Scientist: The target is acylphosphatase from Cupriavidus metallidurans, and our nanobody sits against a loop near its C-terminus.

Target sequence: MTTTTETWQLFAHGRVQGVGYRAACADRATSLGLGGWVRNRVDGRVEVLASGPRERLEALRVWMEAGPPAAQVSKVEVAQAAPQLFDRFDWLPTA

Starting nanobody, numbered sequentially: DVQLVESGGGLVHPGGSLRLSCAASGRTFSSYNMGWFRQAPGKDREFVAAISRSGRSAYYADSVQGRFTISRDNDKNSVYLQMNSLKPEDTAVYYCAALRPGYRTVTAEYYEYWGRGTQVTVSS

Co-folded model of the target and the binder:
């Protein structure tokens, strides 16, 4: 059975920086077998680019709506992005 | 620098199979995502398939999904395209190409190194 891989761009809004969000997100994405990256944005958001099976991407999105215990997530925006392939899930510098 | 040489093209009847190979020489083959593109006469190059550096992840154009399989062997510095259930519409020159990670897989302009191509002709 051929598995369709998608790439999603996600933004978490709210009190999401300085609360351990990136580390927890990277751990969760890795446990889901997703590739991609997470970074802080200078505007206060957390940005994710994630690639993998749709069901796993949905699981990451659901997790991102809660975030780690110290976070107060107000919303998570999701958009389809052009396909990219990754072997792992990394942190990137703030942009 | 990376040099890429494709092989395995030829003439085949519809429904047939071919296996393309792409041999890489030069440094750091395992540092690149690899892709296959094809170009029919009078048409733009189009994306066929791509595979991550480790070979764990692959992406396919809709037109070949389920019929073609990309793979790689980093010990042999090679990437392959197994093409099954070939159709006349698959007739094209097939190119192997190398892409640094972090760039969009379907965008030919981001691929840094290209082979010379191998002809695949599917004809009754």
């Amino acid at each position: 059975m051929t598995t369709t891989t998608e790439t999603w761009q996600l933004f978490a809004h709210g009190r999401v920086q300085g609360v351990g969000y990136r580390a927890a997100c990277a751990d969760r994405a890795t446990s889901l077998g997703l590739g991609g990256w997470v970074r802080n944005r200078v505007d206060g958001r957390v940005e994710v680019l994630a690639s993998g099976p749709r069901e796993r991407l949905e699981a990451l999105r659901v997790w991102m709506e809660a975030g780690p215990p110290a976070a107060q997530v107000s919303k998570v925006e999701v958009a389809q992005a052009a396909p990219q392939l990754f072997d792992r899930f990394d942190w990137l510098p703030t942009a | 620098d990376v040099q890429l040489v494709e092989s395995g093209g030829g003439l085949v009847h519809p429904g047939g199979s071919l296996r393309l190979s792409c041999a890489a020489s030069g440094r750091t083959f395992s540092s690149y995502n690899m892709g296959w593109f094809r170009q029919a006469p009078g048409k733009d190059r189009e994306f066929v398939a791509a595979i991550s550096r480790s070979g764990r992840s692959a992406y396919y154009a809709d037109s070949v999904q389920g019929r073609f399989t990309i793979s790689r062997d980093n010990d042999k510095n090679s990437v392959y395209l197994q093409m099954n259930s070939l159709k006349p519409e698959d007739t094209a020159v097939y190119y192997c190409a190398a892409l640094r990670p972090g760039y969009r897989t379907v965008t030919a302009e981001y691929y840094e190194y290209w082979g010379r191509g191998t002809q695949v002709t599917v004809s009754s």

What holds them together?

Colleague: In the binder's CDR2, Ser52, Arg53 and Ser54 hydrogen-bond to target Asp87, Arg53 adds a salt bridge, and Tyr59 rests on target Pro83. In CDR3, Arg104 touches target Ala82, while Thr105 hydrogen-bonds to Pro83 and lies against Gln84 and Leu85. All structures and outcomes here are computed, not measured in a lab.

Scientist: Mutations are all in the binder, each made on the template, our best design so far. Is glutamate in place of Arg53, with tryptophan in place of Tyr59, beneficial?

Colleague: No, it is predicted to be detrimental, and no reliable pose emerges. Glutamate could repel target Asp87 where arginine attracted it, but the larger ring near Pro83 may also contribute.

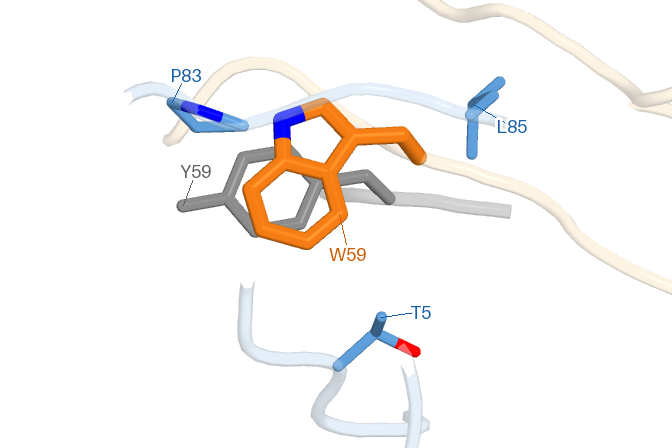
Tryptophan in place of Tyr59 near target Thr5, Pro83 and Leu85, with the old side chain gray, the new orange and target residues blue. In every panel, a dashed line is a polar contact in that particular model; the text goes by what most predictions agree on, which may be fewer bonds.

Scientist: Would methionine in place of Ser57 bind weaker or stronger?

Colleague: Stronger, the prediction says. Serine only grazes target Leu85 and Phe86, whereas methionine packs against Ser51 and Leu85, and binder Ala58 gains a backbone hydrogen bond to target Thr5. A longer nonpolar chain probably fills spare room. This becomes the template.

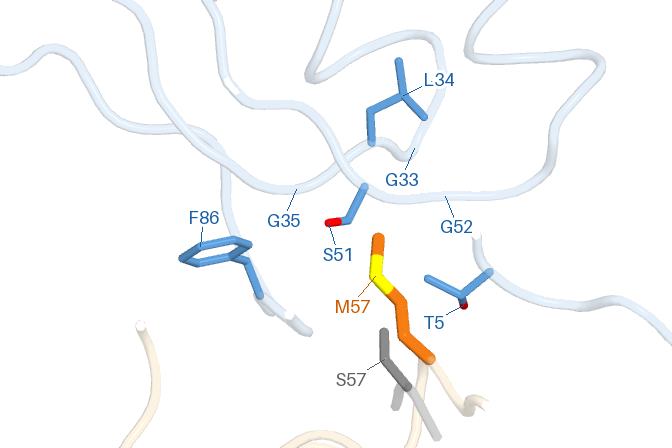
Methionine in place of Ser57, with target Gly35, Ser51 and Phe86.

Scientist: Does serine in place of Thr105 reduce affinity?

Colleague: Yes, predicted affinity falls sharply. The backbone hydrogen bond to target Pro83 disappears, and new contacts elsewhere don't compensate. Threonine's branched side chain may steady the backbone for that pairing.

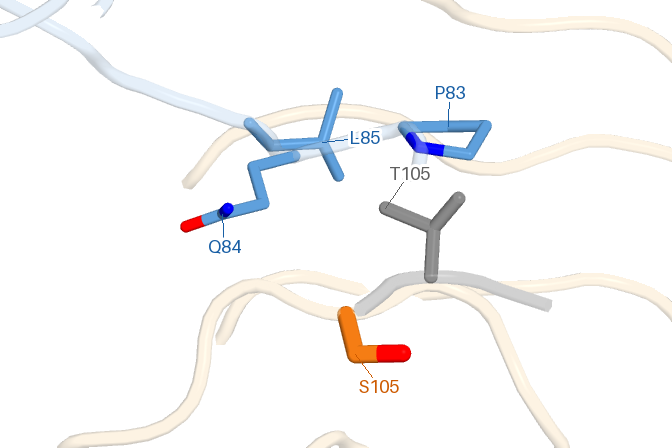
Serine in place of Thr105, with target Pro83, Gln84 and Leu85.

Scientist: Does tyrosine in place of Ser52 help?

Colleague: No, it is computed to be highly detrimental, leaving no trustworthy pose. Serine hydrogen-bonds to target Asp87, and an aromatic ring probably cannot fit the same space.

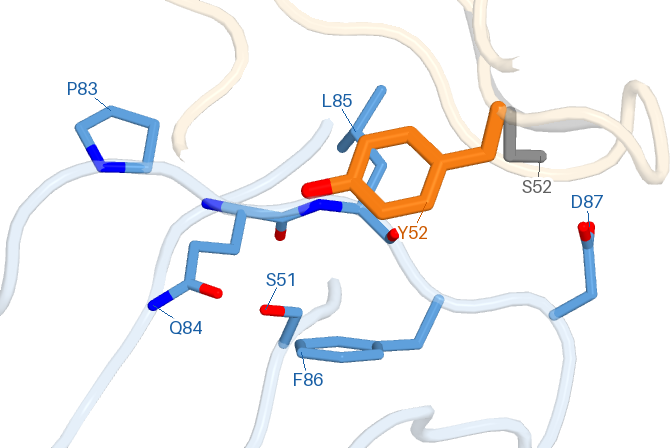
Tyrosine in place of Ser52, overlaid on the earlier pose near target Leu85, Phe86 and Asp87.

Scientist: Weaker or stronger with phenylalanine in place of Pro101?

Colleague: Weaker, by prediction. Neither residue keeps steady contact with the target, and the mutant even gains contacts elsewhere, so these don't explain it. Proline may help shape CDR3.

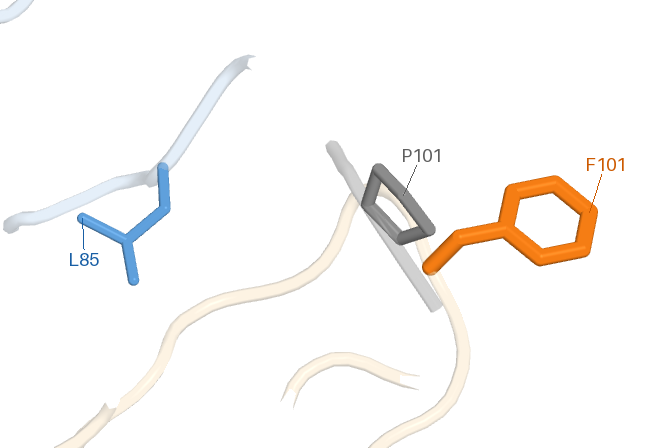
Phenylalanine in place of Pro101, with target Leu85.

Scientist: Does aspartate in place of Ser54, with leucine in place of Arg56, lower affinity?

Colleague: Yes, modelled affinity drops steeply, with no dependable pose. In the template, Ser54 hydrogen-bonds to target Asp87, and Arg56 to the backbone of target Gly33, Phe86 and Asp87. Leucine's side chain cannot donate such bonds, and aspartate brings like charges together. Either could be responsible.

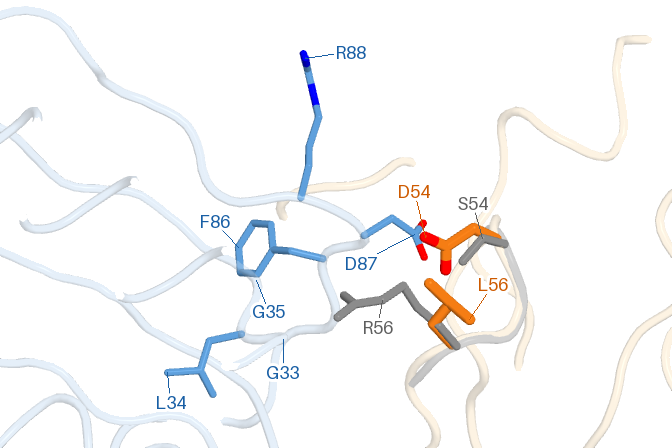
Aspartate in place of Ser54 and leucine in place of Arg56, overlaid on the earlier pose near target Gly33, Phe86 and Asp87.

Scientist: Is phenylalanine in place of Arg104 beneficial?

Colleague: No, the predicted harm is large. Arginine rests against target Ala82, while this mutant has no convincing placement. A broad, rigid ring may fit poorly there.

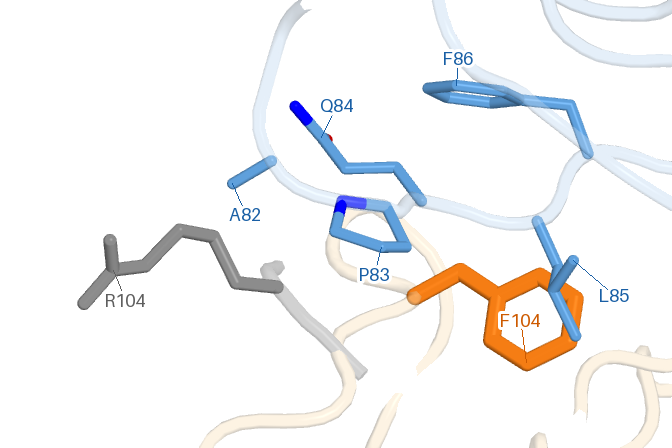
Phenylalanine in place of Arg104, overlaid on the earlier pose beside target Ala82 through Phe86.

Scientist: With threonine in place of Arg104 and valine in place of Thr105, is binding weaker or stronger?

Colleague: Stronger, in the model. Where arginine touched Ala82, Thr104 hydrogen-bonds to target Gln84, packs against it and Phe86, and pairs backbones with Leu85. Val105 contacts Ala82 and Gln84, and the backbone bond to Pro83 passes to binder Val106. Both new residues branch at the beta carbon, which may favor this extended pairing, though neither earns sole credit. This is the new template.

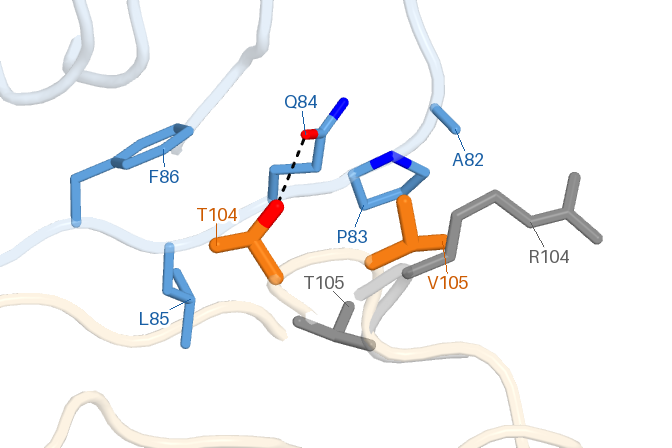
Threonine in place of Arg104 and valine in place of Thr105 beside target Ala82 through Phe86, with the old binder overlaid on the new pose.

Scientist: Does methionine in place of Ala50 cost affinity?

Colleague: Yes, a great deal, by prediction. Methionine presses on target Leu85, which alanine only brushes, but binder Thr104 loses Gln84 and Phe86 and shifts to Pro83. The added bulk may displace CDR3.

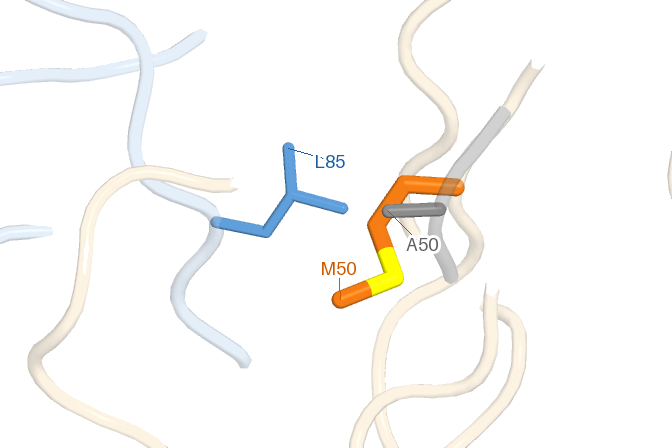
Methionine in place of Ala50, with target Leu85.

Scientist: Is glutamine in place of Asn33, with lysine in place of Thr104, an advantage?

Colleague: No, it is predicted to be inconsequential. Binder position 33 still just skims target Leu85. Lys104 trades threonine's contacts for packing on Ala82, and neighboring CDR3 contacts go too. New hydrogen bonds to target Thr2, Thr4 and Thr5 may offset that. The template stays.

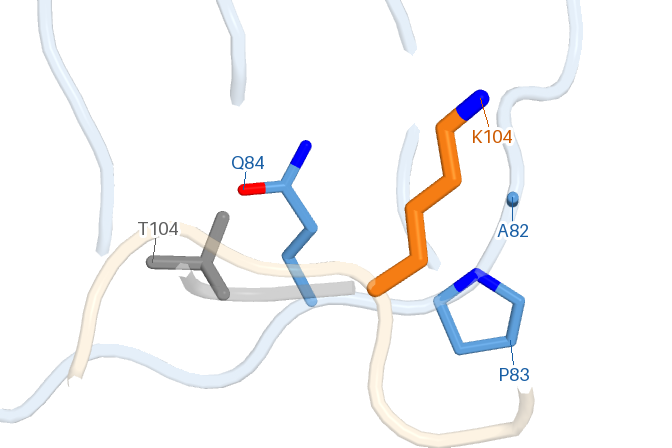
Lysine in place of Thr104 near target Ala82, Pro83 and Gln84, with the old binder overlaid on the new pose.

Scientist: Would methionine in place of Ile51, with tyrosine in place of Ser52, bind weaker or stronger?

Colleague: Much weaker, as computed, with no credible pose. Ile51 hardly reaches target Leu85, whereas Ser52 packs against it and bonds to Asp87. Tyrosine alone was damaging, so it is the likelier cause.

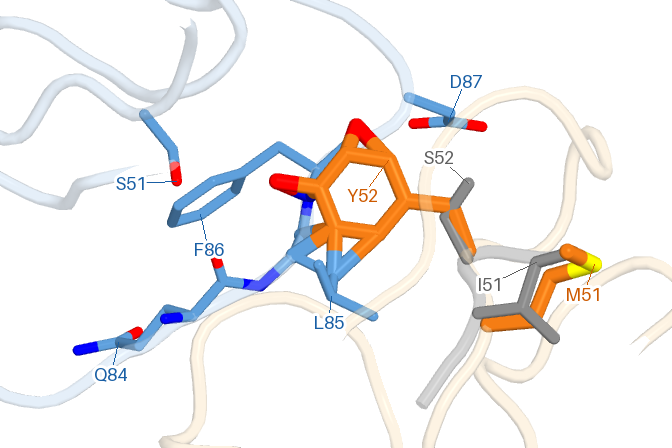
Methionine in place of Ile51 and tyrosine in place of Ser52, with target Leu85, Phe86 and Asp87.

Scientist: Does leucine in place of Ser54, with alanine in place of Gly55, reduce affinity?

Colleague: No, predicted affinity increases. Leu54 gives up serine's side-chain hydrogen bond to target Asp87 but keeps the backbone bond and packing. Ala55, like glycine, scarcely touches it, and binder Arg56 adds a backbone bond to it. Together the mutations may settle the loop around the aspartate. Both enter the template.

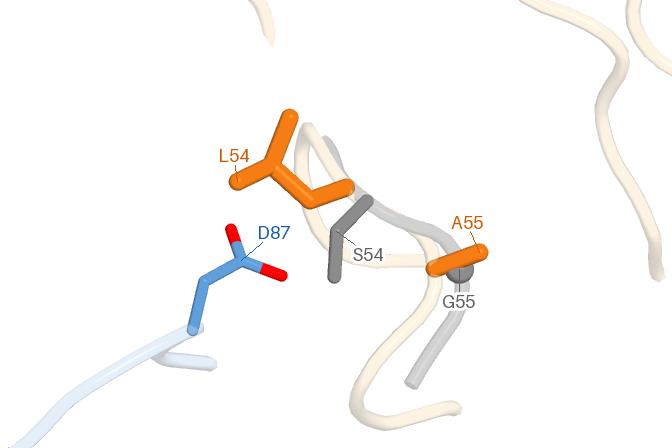
Leucine in place of Ser54 and alanine in place of Gly55, with target Asp87.

Scientist: Is lysine in place of Arg53, with tyrosine in place of Leu54, beneficial?

Colleague: No, it makes little predicted difference, so the template stands. The salt bridge to target Asp87 goes, but both positions keep their backbone bonds to it, and binder Ala55 adds another. The backbone seems to do much of the holding.

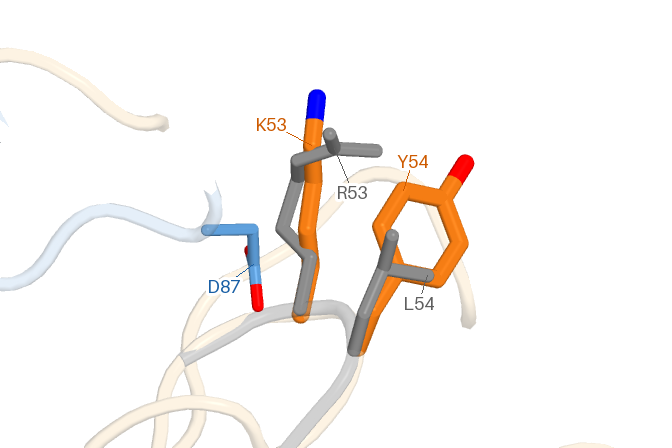
Lysine in place of Arg53 and tyrosine in place of Leu54, with target Asp87.

Scientist: Weaker or stronger with isoleucine in place of Thr104?

Colleague: Probably neither; the predictions are roughly equal. In the current template, Thr104 touches target Ala82 and hydrogen-bonds to the Pro83 backbone. Isoleucine keeps only the packing, and binder Arg53 loses its salt bridge, so neither polar contact looks essential. We keep threonine.

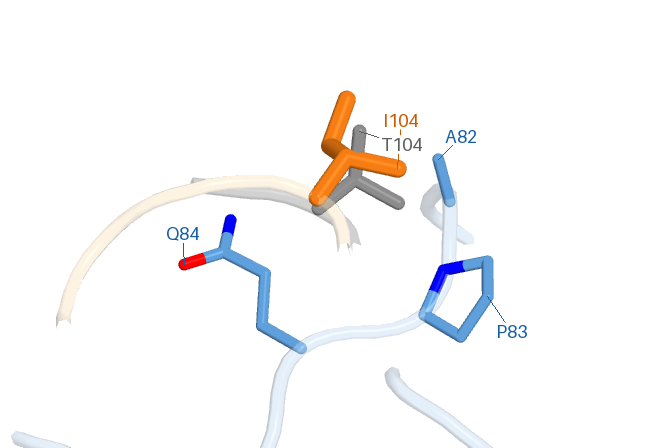
Isoleucine in place of Thr104, with target Ala82, Pro83 and Gln84.

Scientist: On this template, does tyrosine in place of Ser52 reduce affinity?

Colleague: Yes, expected affinity plunges again. Serine's bond to target Asp87 gives way to an uncertain pose, suggesting that the remodelled loop still has no room for a ring.

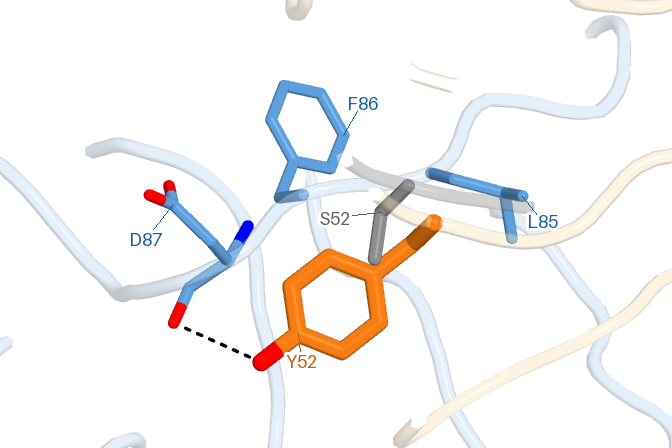
Tyrosine in place of Ser52, with target Leu85, Phe86 and Asp87.

Scientist: Does asparagine in place of Leu54, with phenylalanine in place of Val106, help?

Colleague: No, it is modelled as very detrimental. Phe106 touches target Ala82 as well as valine's partner Pro83, but binder positions 52, 53, 54 and 56 each lose a hydrogen bond to Asp87. That loosened grip probably explains it, though either mutation could be the cause.

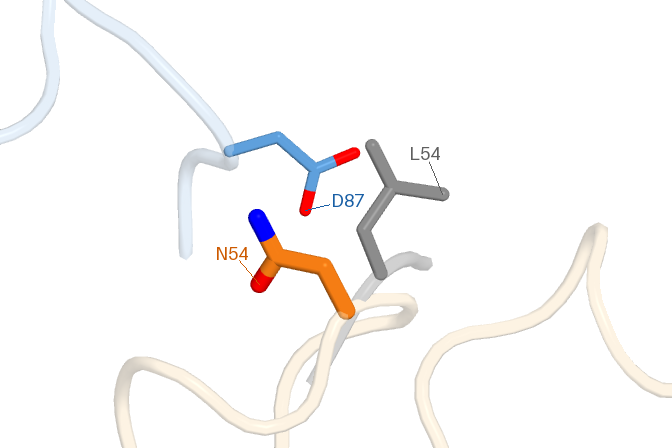
Asparagine in place of Leu54, with target Asp87.

Scientist: Would methionine in place of Tyr103 bind weaker or stronger?

Colleague: Weaker, the model suggests. Tyrosine lightly touches target Pro83 and Gln84, while methionine makes no lasting contact. Binder Tyr59 and Asn33 gain contacts, and Arg53 loses its salt bridge, but that loss was tolerated before, so the cause is unclear.

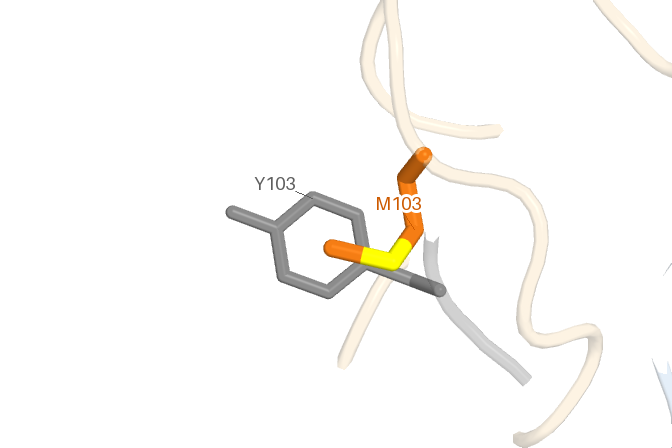
Methionine in place of Tyr103, with no target residue close enough to show.

Scientist: Which design is best overall?

Colleague: The one carrying Leu54, Ala55, Met57, Thr104 and Val105. It is predicted to bind far better than the start, with a confidently modelled interface.

Final sequence: DVQLVESGGGLVHPGGSLRLSCAASGRTFSSYNMGWFRQAPGKDREFVAAISRLARMAYYADSVQGRFTISRDNDKNSVYLQMNSLKPEDTAVYYCAALRPGYTVVTAEYYEYWGRGTQVTVSS

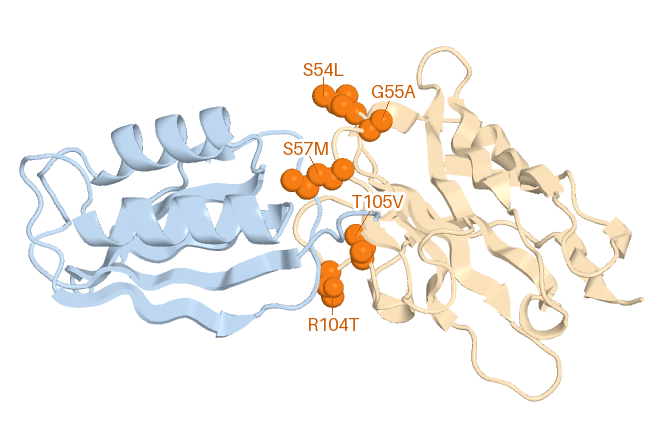
The final complex, with the target pale blue, the binder pale orange and side chains that differ from the start as orange spheres.

Scientist: So what does this target want from a binder?

Colleague: The predictions favor a CDR2 that surrounds target Asp87 with hydrogen bonds, from a small serine at 52 and the backbones of 53, 54 and 56. They favor keeping 53 and 56 positively charged, while 54 accepts leucine or tyrosine. Methionine at 57 supplies packing against target Gly35, Ser51, Leu85 and Phe86, and binder Ala58 and Tyr59 reach target Thr5.

In CDR3, they favor a beta-branched residue at 105 and backbone pairing with target Pro83. Position 104 accepts threonine, isoleucine or lysine, while Pro101 and Tyr103 are worth retaining despite little contact. They disfavor bulk at 50 and 52, phenylalanine at 104 and serine at 105. Acidic side chains facing Asp87, and asparagine at 54 with phenylalanine at 106, also look best avoided, though that evidence comes only from paired mutations.